User: The target is a bacteriophage protein from Pseudomonas.

Target sequence: MGMSAALSQDLLKYYFTAGAPITRPSAWYLSLHTADPGRSGGSEVAAGTDSAYARKAISFAVADAGSDGIFEAKNSADVNMNAGAVGASYIVTHVGVWTAATGGTFLGSIQLAVPLSTVAGTINSFATGDLYFEGI

Starting nanobody, numbered sequentially: QVQLVESGGGLVRPGGSLRLSCAASGSISSINVLGWYRQAPGKQRELVARIHRIQPTTYADSVKGRFTISRDNAKNAVYLQMNSLKPEDTAVYYCNARRYGPSDEDYWGQGTQVTVSS

The predicted pose of the binder on its target:
């Protein structure tokens, strides 16, 4: 999964028209999803499923060019989600990126190769460089 | 610093199979992306397959269903199983490793020749 509908529209406006894009984000947040978020960021873990769940701040850097000419935006530090609350029981299939801790604009999602089972006390962690978007 | 050495190339008839191996000089468990690329004479190097630490494996459309990339962290190796080989698969195959960190690292092997002909 790649860029959201909103991000795709902004990039096209920015590079191919005289129109200004919508506000440049000042912060980025990682979300957990139990199904494919689609282009709008659905299926995010809800408080009713896990009362300890919150999005976590994430930072990105553009990786140096690979020898294939494809650039990537990768997480520049580890991200550790909150431990699952008592009673939590769900499977994370995707992660998402937003411009705010709540609400905000959905920027895109990443499918996980292996879904993550989350129960009470589980800390879903993502090492530096494991979360990236390719600039195709 | 990671060194990559490919092996397993050779001459094979159309419809045959080969398994390429890429031995790494150090642990591959911390490497974010491992991949195989190929370059035929007169052509640009192209992606064949990538295997990621936590994201789904990626294949070029031309090899989907015929090639399988895998990794063995215990042996510090990455493999490319190539089935149903076609003359169009003839190329030098290169192993690639990318490690993201304070400074991004991009390592390449020397390549191994695969030739598919009758």
């Amino acid at each position: 999964m790649g860029m959201s509908a909103a991000l795709s529209q902004d990039l096209l406006k920015y590079y191919f028209t005289a129109g200004a894009p919508i506000t440049r984000p000042s912060a980025w947040y990682l979300s957990l999803h139990t199904a494919d978020p689609g282009r709008s960021g659905g299926s995010e873990v809800a408080a009713g499923t896990d009362s300890a769940y919150a999005r976590k701040a994430i930072s990105f850097a553009v990786a140096d060019a690979g020898s294939d000419g494809i650039f990537e935006a990768k997480n520049s530090a580890d991200v550790n989600m909150n431990a699952g609350a008592v009673g939590a029981s769900y499977i994370v299939t995707h992660v998402g990126v937003w411009t705010a801790a709540t609400g905000g604009t959905f920027l895109g999602s990443i499918q996980l190769a292996v879904p993550l089972s989350t129960v009470a006390g589980t800390i879903n962690s993502f090492a530096t460089g494991d979360l990236y978007f390719e600039g195709i | 610093q990671v060194q990559l050495v490919e092996s397993g190339g050779g001459l094979v008839r159309p419809g045959g199979s080969l398994r390429l191996s890429c031995a790494a000089s150090g642990s591959i468990s911390s490497i974010n992306v491992l991949g195989w690329y190929r370059q035929a004479p007169g052509k640009q190097r192209e992606l064949v397959a990538r295997i990621h630490r936590i994201q789904p494996t990626t294949y070029a459309d031309s090899v989907k269903g015929r090639f399988t990339i895998s990794r063995d962290n215990a042996k510090n190796a990455v493999y490319l199983q190539m089935n149903s080989l076609k003359p169009e698969d003839t190329a030098v195959y290169y192993c690639n490793a990318r490690r993201y960190g304070p400074s991004d690292e991009d390592y390449w092997g020397q390549g191994t020749q695969v030739t598919v002909s009758s």

All structures and binding effects here are computed, not measured.

The binder's CDR3 residue Y100 touches target A63, K74 and G129 and hydrogen-bonds to E72, while binder D106 grazes target G66 and S67. Would Y100N/D106L make predicted binding worse or better?

Advisor: Worse. No reliable pose emerges, and either swap could be responsible. The starting design remains the reference.

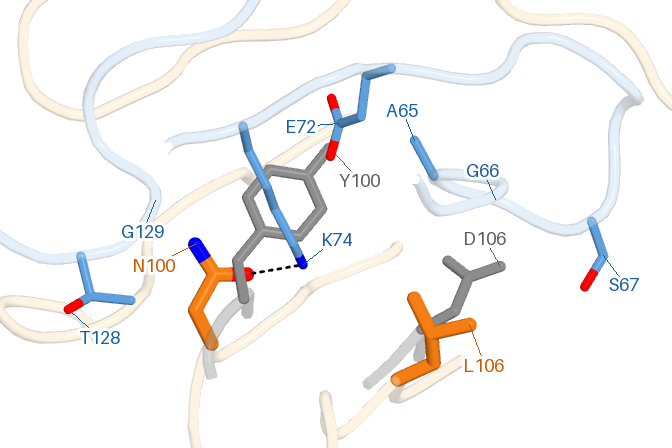
Y100N/D106L near target S67, E72 and K74, with old side chains gray, new ones orange and target residues blue. Here and below, any dashes link polar atoms that lie close in one sampled model; the discussion ignores those that don't recur across predictions.

User: At the same positions, does Y100S/D106N cost us any binding?

Advisor: No, it gains predicted binding and becomes the reference. S100 hydrogen-bonds to target K74 and touches T128, while N106 hydrogen-bonds to target S67. Small polar groups may suit this exposed patch, though the swaps share the credit.

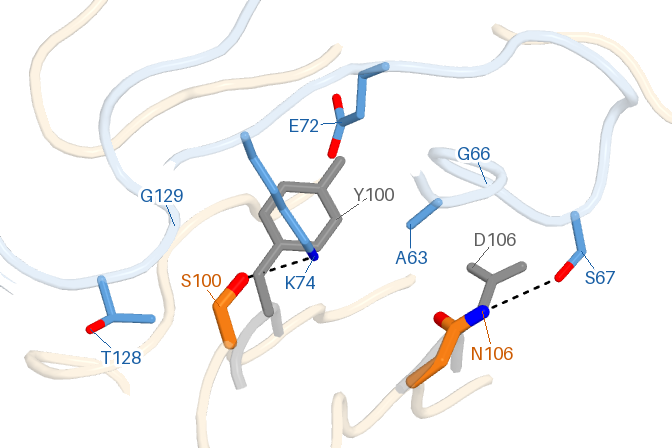
Y100S/D106N near target S67, K74 and T128.

User: In CDR2, Q55 lies against target I110 and Y132 and hydrogen-bonds to the Y132 backbone. If the reference acquires Q55L, which way does binding move?

Advisor: Downward, most likely, and the modelled pose becomes uncertain. Leucine's side chain cannot hydrogen-bond, which may matter here. Q55 stays.

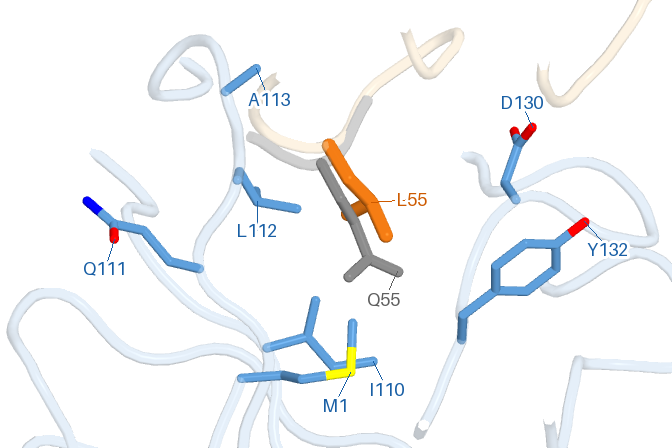
Q55L near target I110 and Y132.

User: Binder S100 contacts target K74 and T128. Would S100F be worse or better?

Advisor: Worse, by prediction, with no dependable pose. Tyrosine fitted here earlier, so losing the hydroxyl is a likelier explanation than bulk alone.

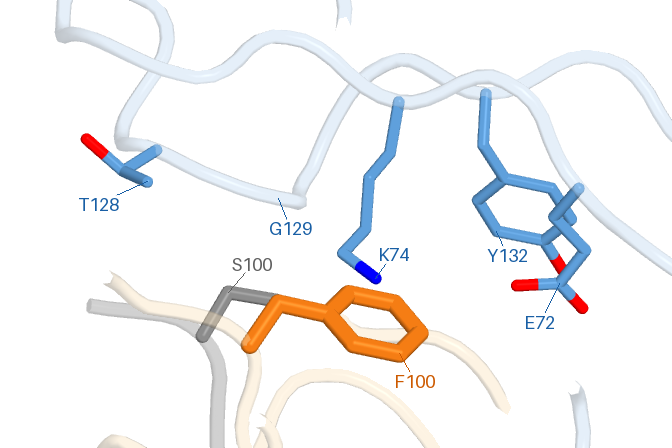
S100F near target K74 and T128.

User: CDR2's P56 rests against target Q111 and A113. Does P56H cost us anything?

Advisor: Yes, much predicted binding is lost, and the placement is unreliable. A larger, polar ring may fit poorly against this stretch of the target.

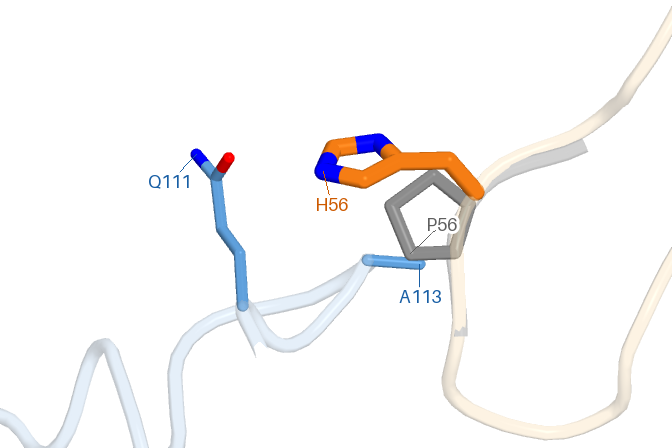
P56H beside target Q111 and A113.

User: Binder S103 has no lasting contact, and N106 hydrogen-bonds to target S67. Where does S103E/N106D take binding?

Advisor: Probably nowhere; the prediction stays about flat and the reference stands. Neither new residue engages the target steadily, so the S67 bond seems dispensable.

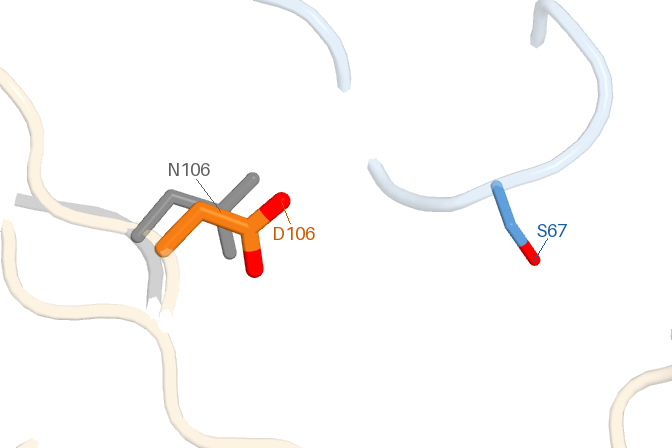
N106D beside target S67.

User: CDR2's I54 shares a backbone hydrogen bond with target A113 and nestles against F126 and D130. Would I54H be worse or better?

Advisor: Far worse in the prediction, with no trustworthy pose. The spot beside F126 probably favors a branched hydrophobic side chain over a polar ring.

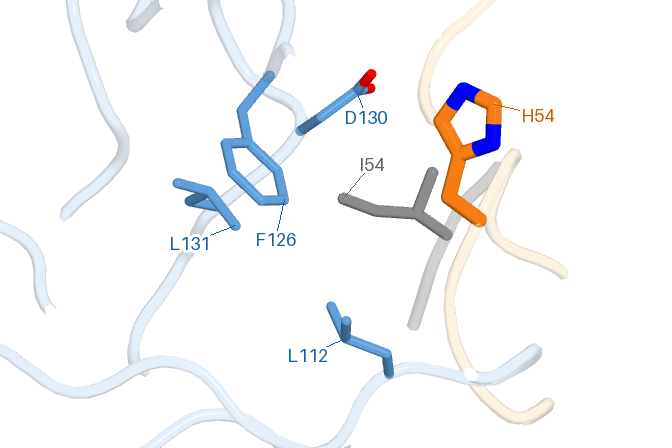
I54H laid onto the earlier design's pose, near target L112, F126 and L131.

User: In CDR1, N32 hydrogen-bonds to target D130 and the T128 backbone, and touches G129. Does N32M cost us binding?

Advisor: Yes, the predicted loss is large and the pose uncertain. Methionine probably cannot replace the amide's bonds to this target loop.

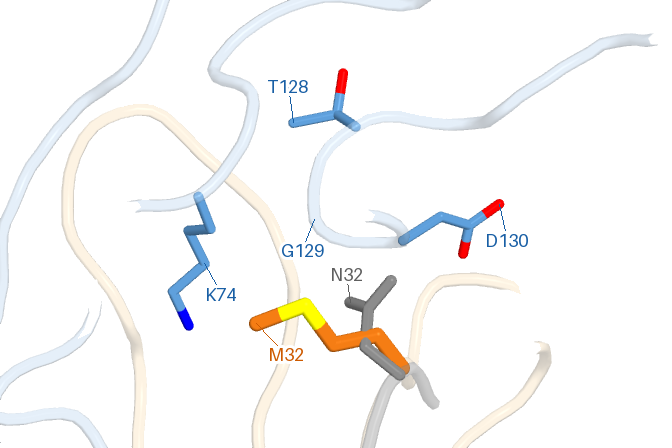
N32M near target T128, G129 and D130.

User: Binder Q55 contacts target I110 and Y132, and P56 contacts Q111 and A113. Which way does Q55E/P56K move binding?

Advisor: Sharply downward, most likely, with no convincing modelled pose. Two charges may be costly on this largely uncharged surface, but their effects cannot be separated.

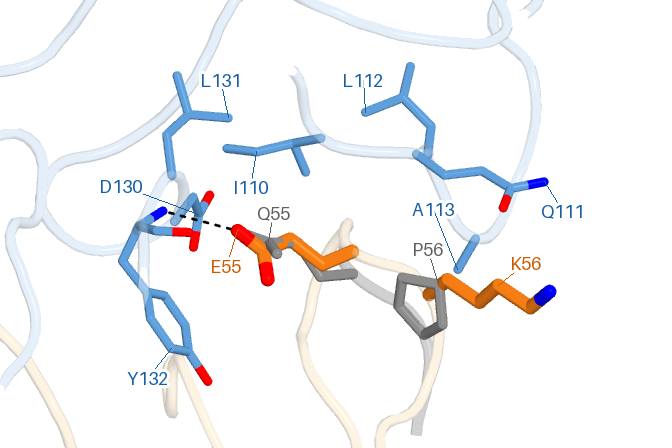
Q55E/P56K near target I110, Q111, A113 and Y132.

User: Binder N32 still holds the target's T128–D130 loop. Would N32L be worse or better?

Advisor: Far worse, as modelled, and the binder finds no clear position. Leucine is close to asparagine in size, so this points to a need for hydrogen bonding.

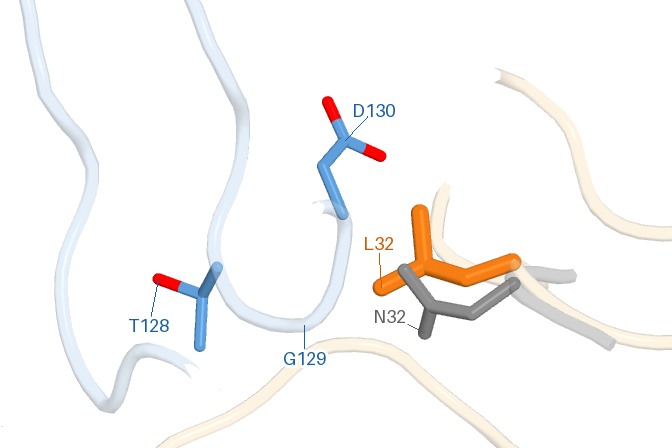
N32L near target T128, G129 and D130.

User: Does P56V, replacing the proline against target Q111 and A113, cost us anything?

Advisor: No, predicted binding improves, making this the reference. V56 touches target Q111 and forms a backbone-to-backbone hydrogen bond with it, while binder I54 gains contact with target L131. Valine supplies the backbone NH that proline lacks. So does histidine, so valine's compact, strand-friendly shape probably matters too.

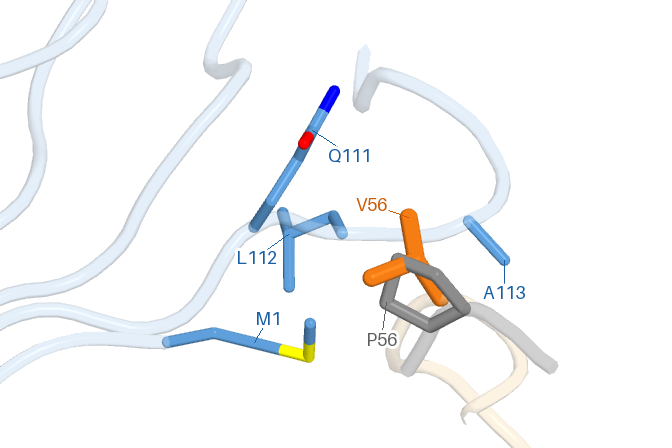
P56V near target M1, Q111 and A113.

User: CDR2's H52 leans on target Y132. If the reference acquires H52Y, where does binding go?

Advisor: Upward, most likely, so the swap is kept. In the model, Y52 retains the Y132 contact and adds a hydrogen bond to target E134, plausibly through its longer reach. Binder N32 trades its bond to target D130 for one to the G129 backbone.

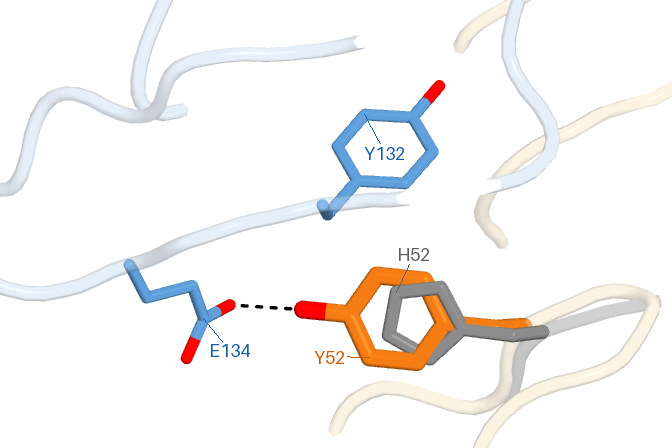
H52Y beside target Y132 and E134.

User: Binder R53 forms a salt bridge with target D130, and I54 contacts A113, F126, D130 and L131. Would R53Q/I54A be worse or better?

Advisor: Far worse by prediction, leaving the pose unresolved. The variant removes both a positive charge and hydrophobic bulk, and either loss could explain it.

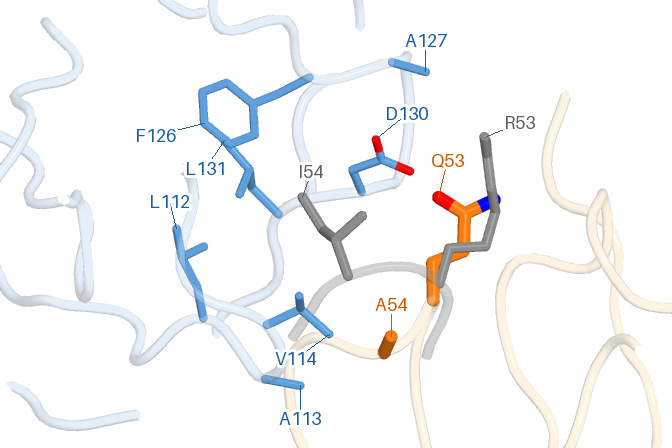
R53Q/I54A near target F126, D130 and L131.

User: R53 pairs with target D130, while binder N106 now has no stable contact. Does R53W/N106L cost us binding?

Advisor: Yes, a great deal is predicted to go, along with any reliable pose. Losing the salt bridge is a plausible cause, though the leucine may contribute.

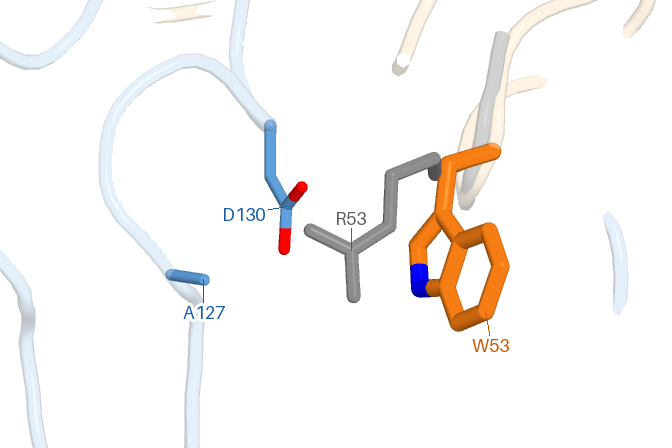
R53W near target A127 and D130.

User: Binder T57 makes no steady contact, while CDR3's R98 forms a salt bridge with target E72 and hydrogen-bonds to the D64 backbone. Which way does T57P/R98F move binding?

Advisor: Upward, most likely, giving a new reference. In the model, F98 settles against target A63, D64, A65 and Y132, and framework Y37 and L47 engage target D68 and I70, respectively. Y52 loses its bond to target E134. Aromatic packing may outweigh the lost salt bridge, but P57, though still making no steady contact, could help by shaping the backbone.

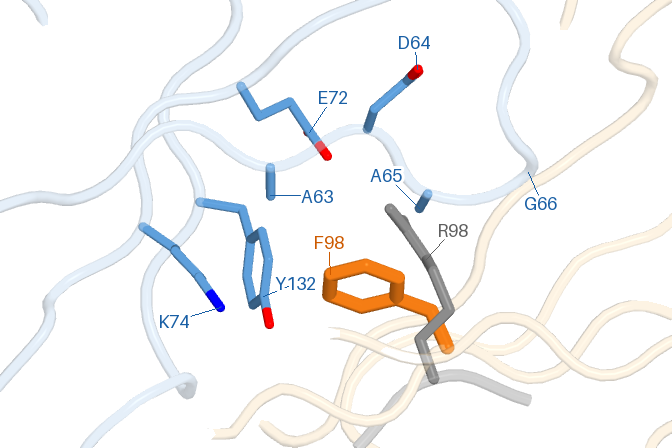
R98F near target A63, D64, A65 and Y132.

User: CDR3's D104 forms a salt bridge with target K74. Would D104V be worse or better?

Advisor: Worse, as predicted, so D104 stays. V104 has no lasting target contact, and binder Y52 shifts from target E72 to E134. The missing charge pair is the likely cause.

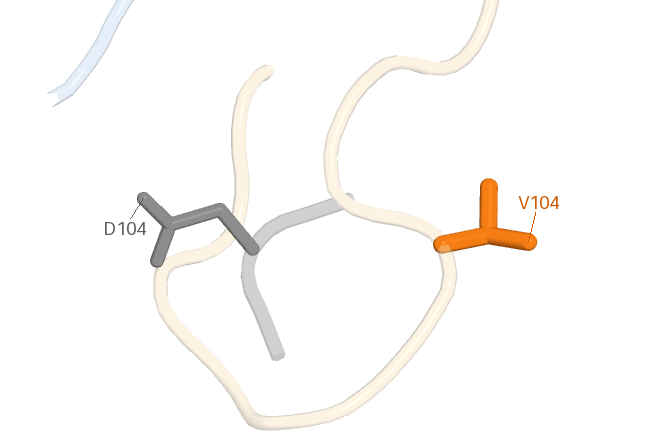
D104V, with the old binder laid onto the new pose and no target residue close enough to draw.

User: Which design is best overall, and what does this target want?

Advisor: The best carries H52Y/P56V/T57P/R98F/Y100S/D106N. Its predicted binding is far better than the starting design's, with a confidently modelled interface.

Final sequence: QVQLVESGGGLVRPGGSLRLSCAASGSISSINVLGWYRQAPGKQRELVARIYRIQVPTYADSVKGRFTISRDNAKNAVYLQMNSLKPEDTAVYYCNAFRSGPSDENYWGQGTQVTVSS

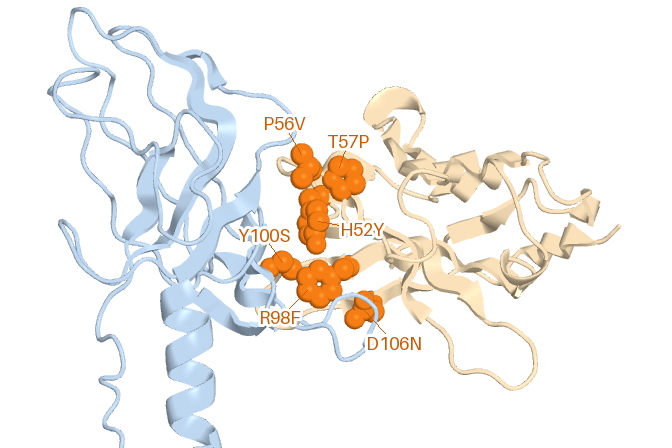
The final complex, with the target pale blue, the binder pale orange and the changed side chains as orange spheres.

The predictions favor a CDR2 with hydrophobic I54 against target F126 and L131, polar Q55 bonding to the Y132 backbone, and compact V56 pairing with the Q111 backbone. Aromatic residues at binder positions 52 and 98 flank target Y132, although F98 is only tested together with P57.

Around that core, they favor the binder's N32 amide for the target loop at G129 and a small hydroxyl at 100 for target K74. They also favor retaining the salt bridges: binder R50 to target D68 and E72, R53 to D130, and D104 to K74. Binder positions 103 and 106 appear to tolerate polar swaps.

They disfavor hydrophobic replacements at binder positions 32, 55 and 104, phenylalanine at 100, histidine at 54 or 56, and the charged pair E55/K56.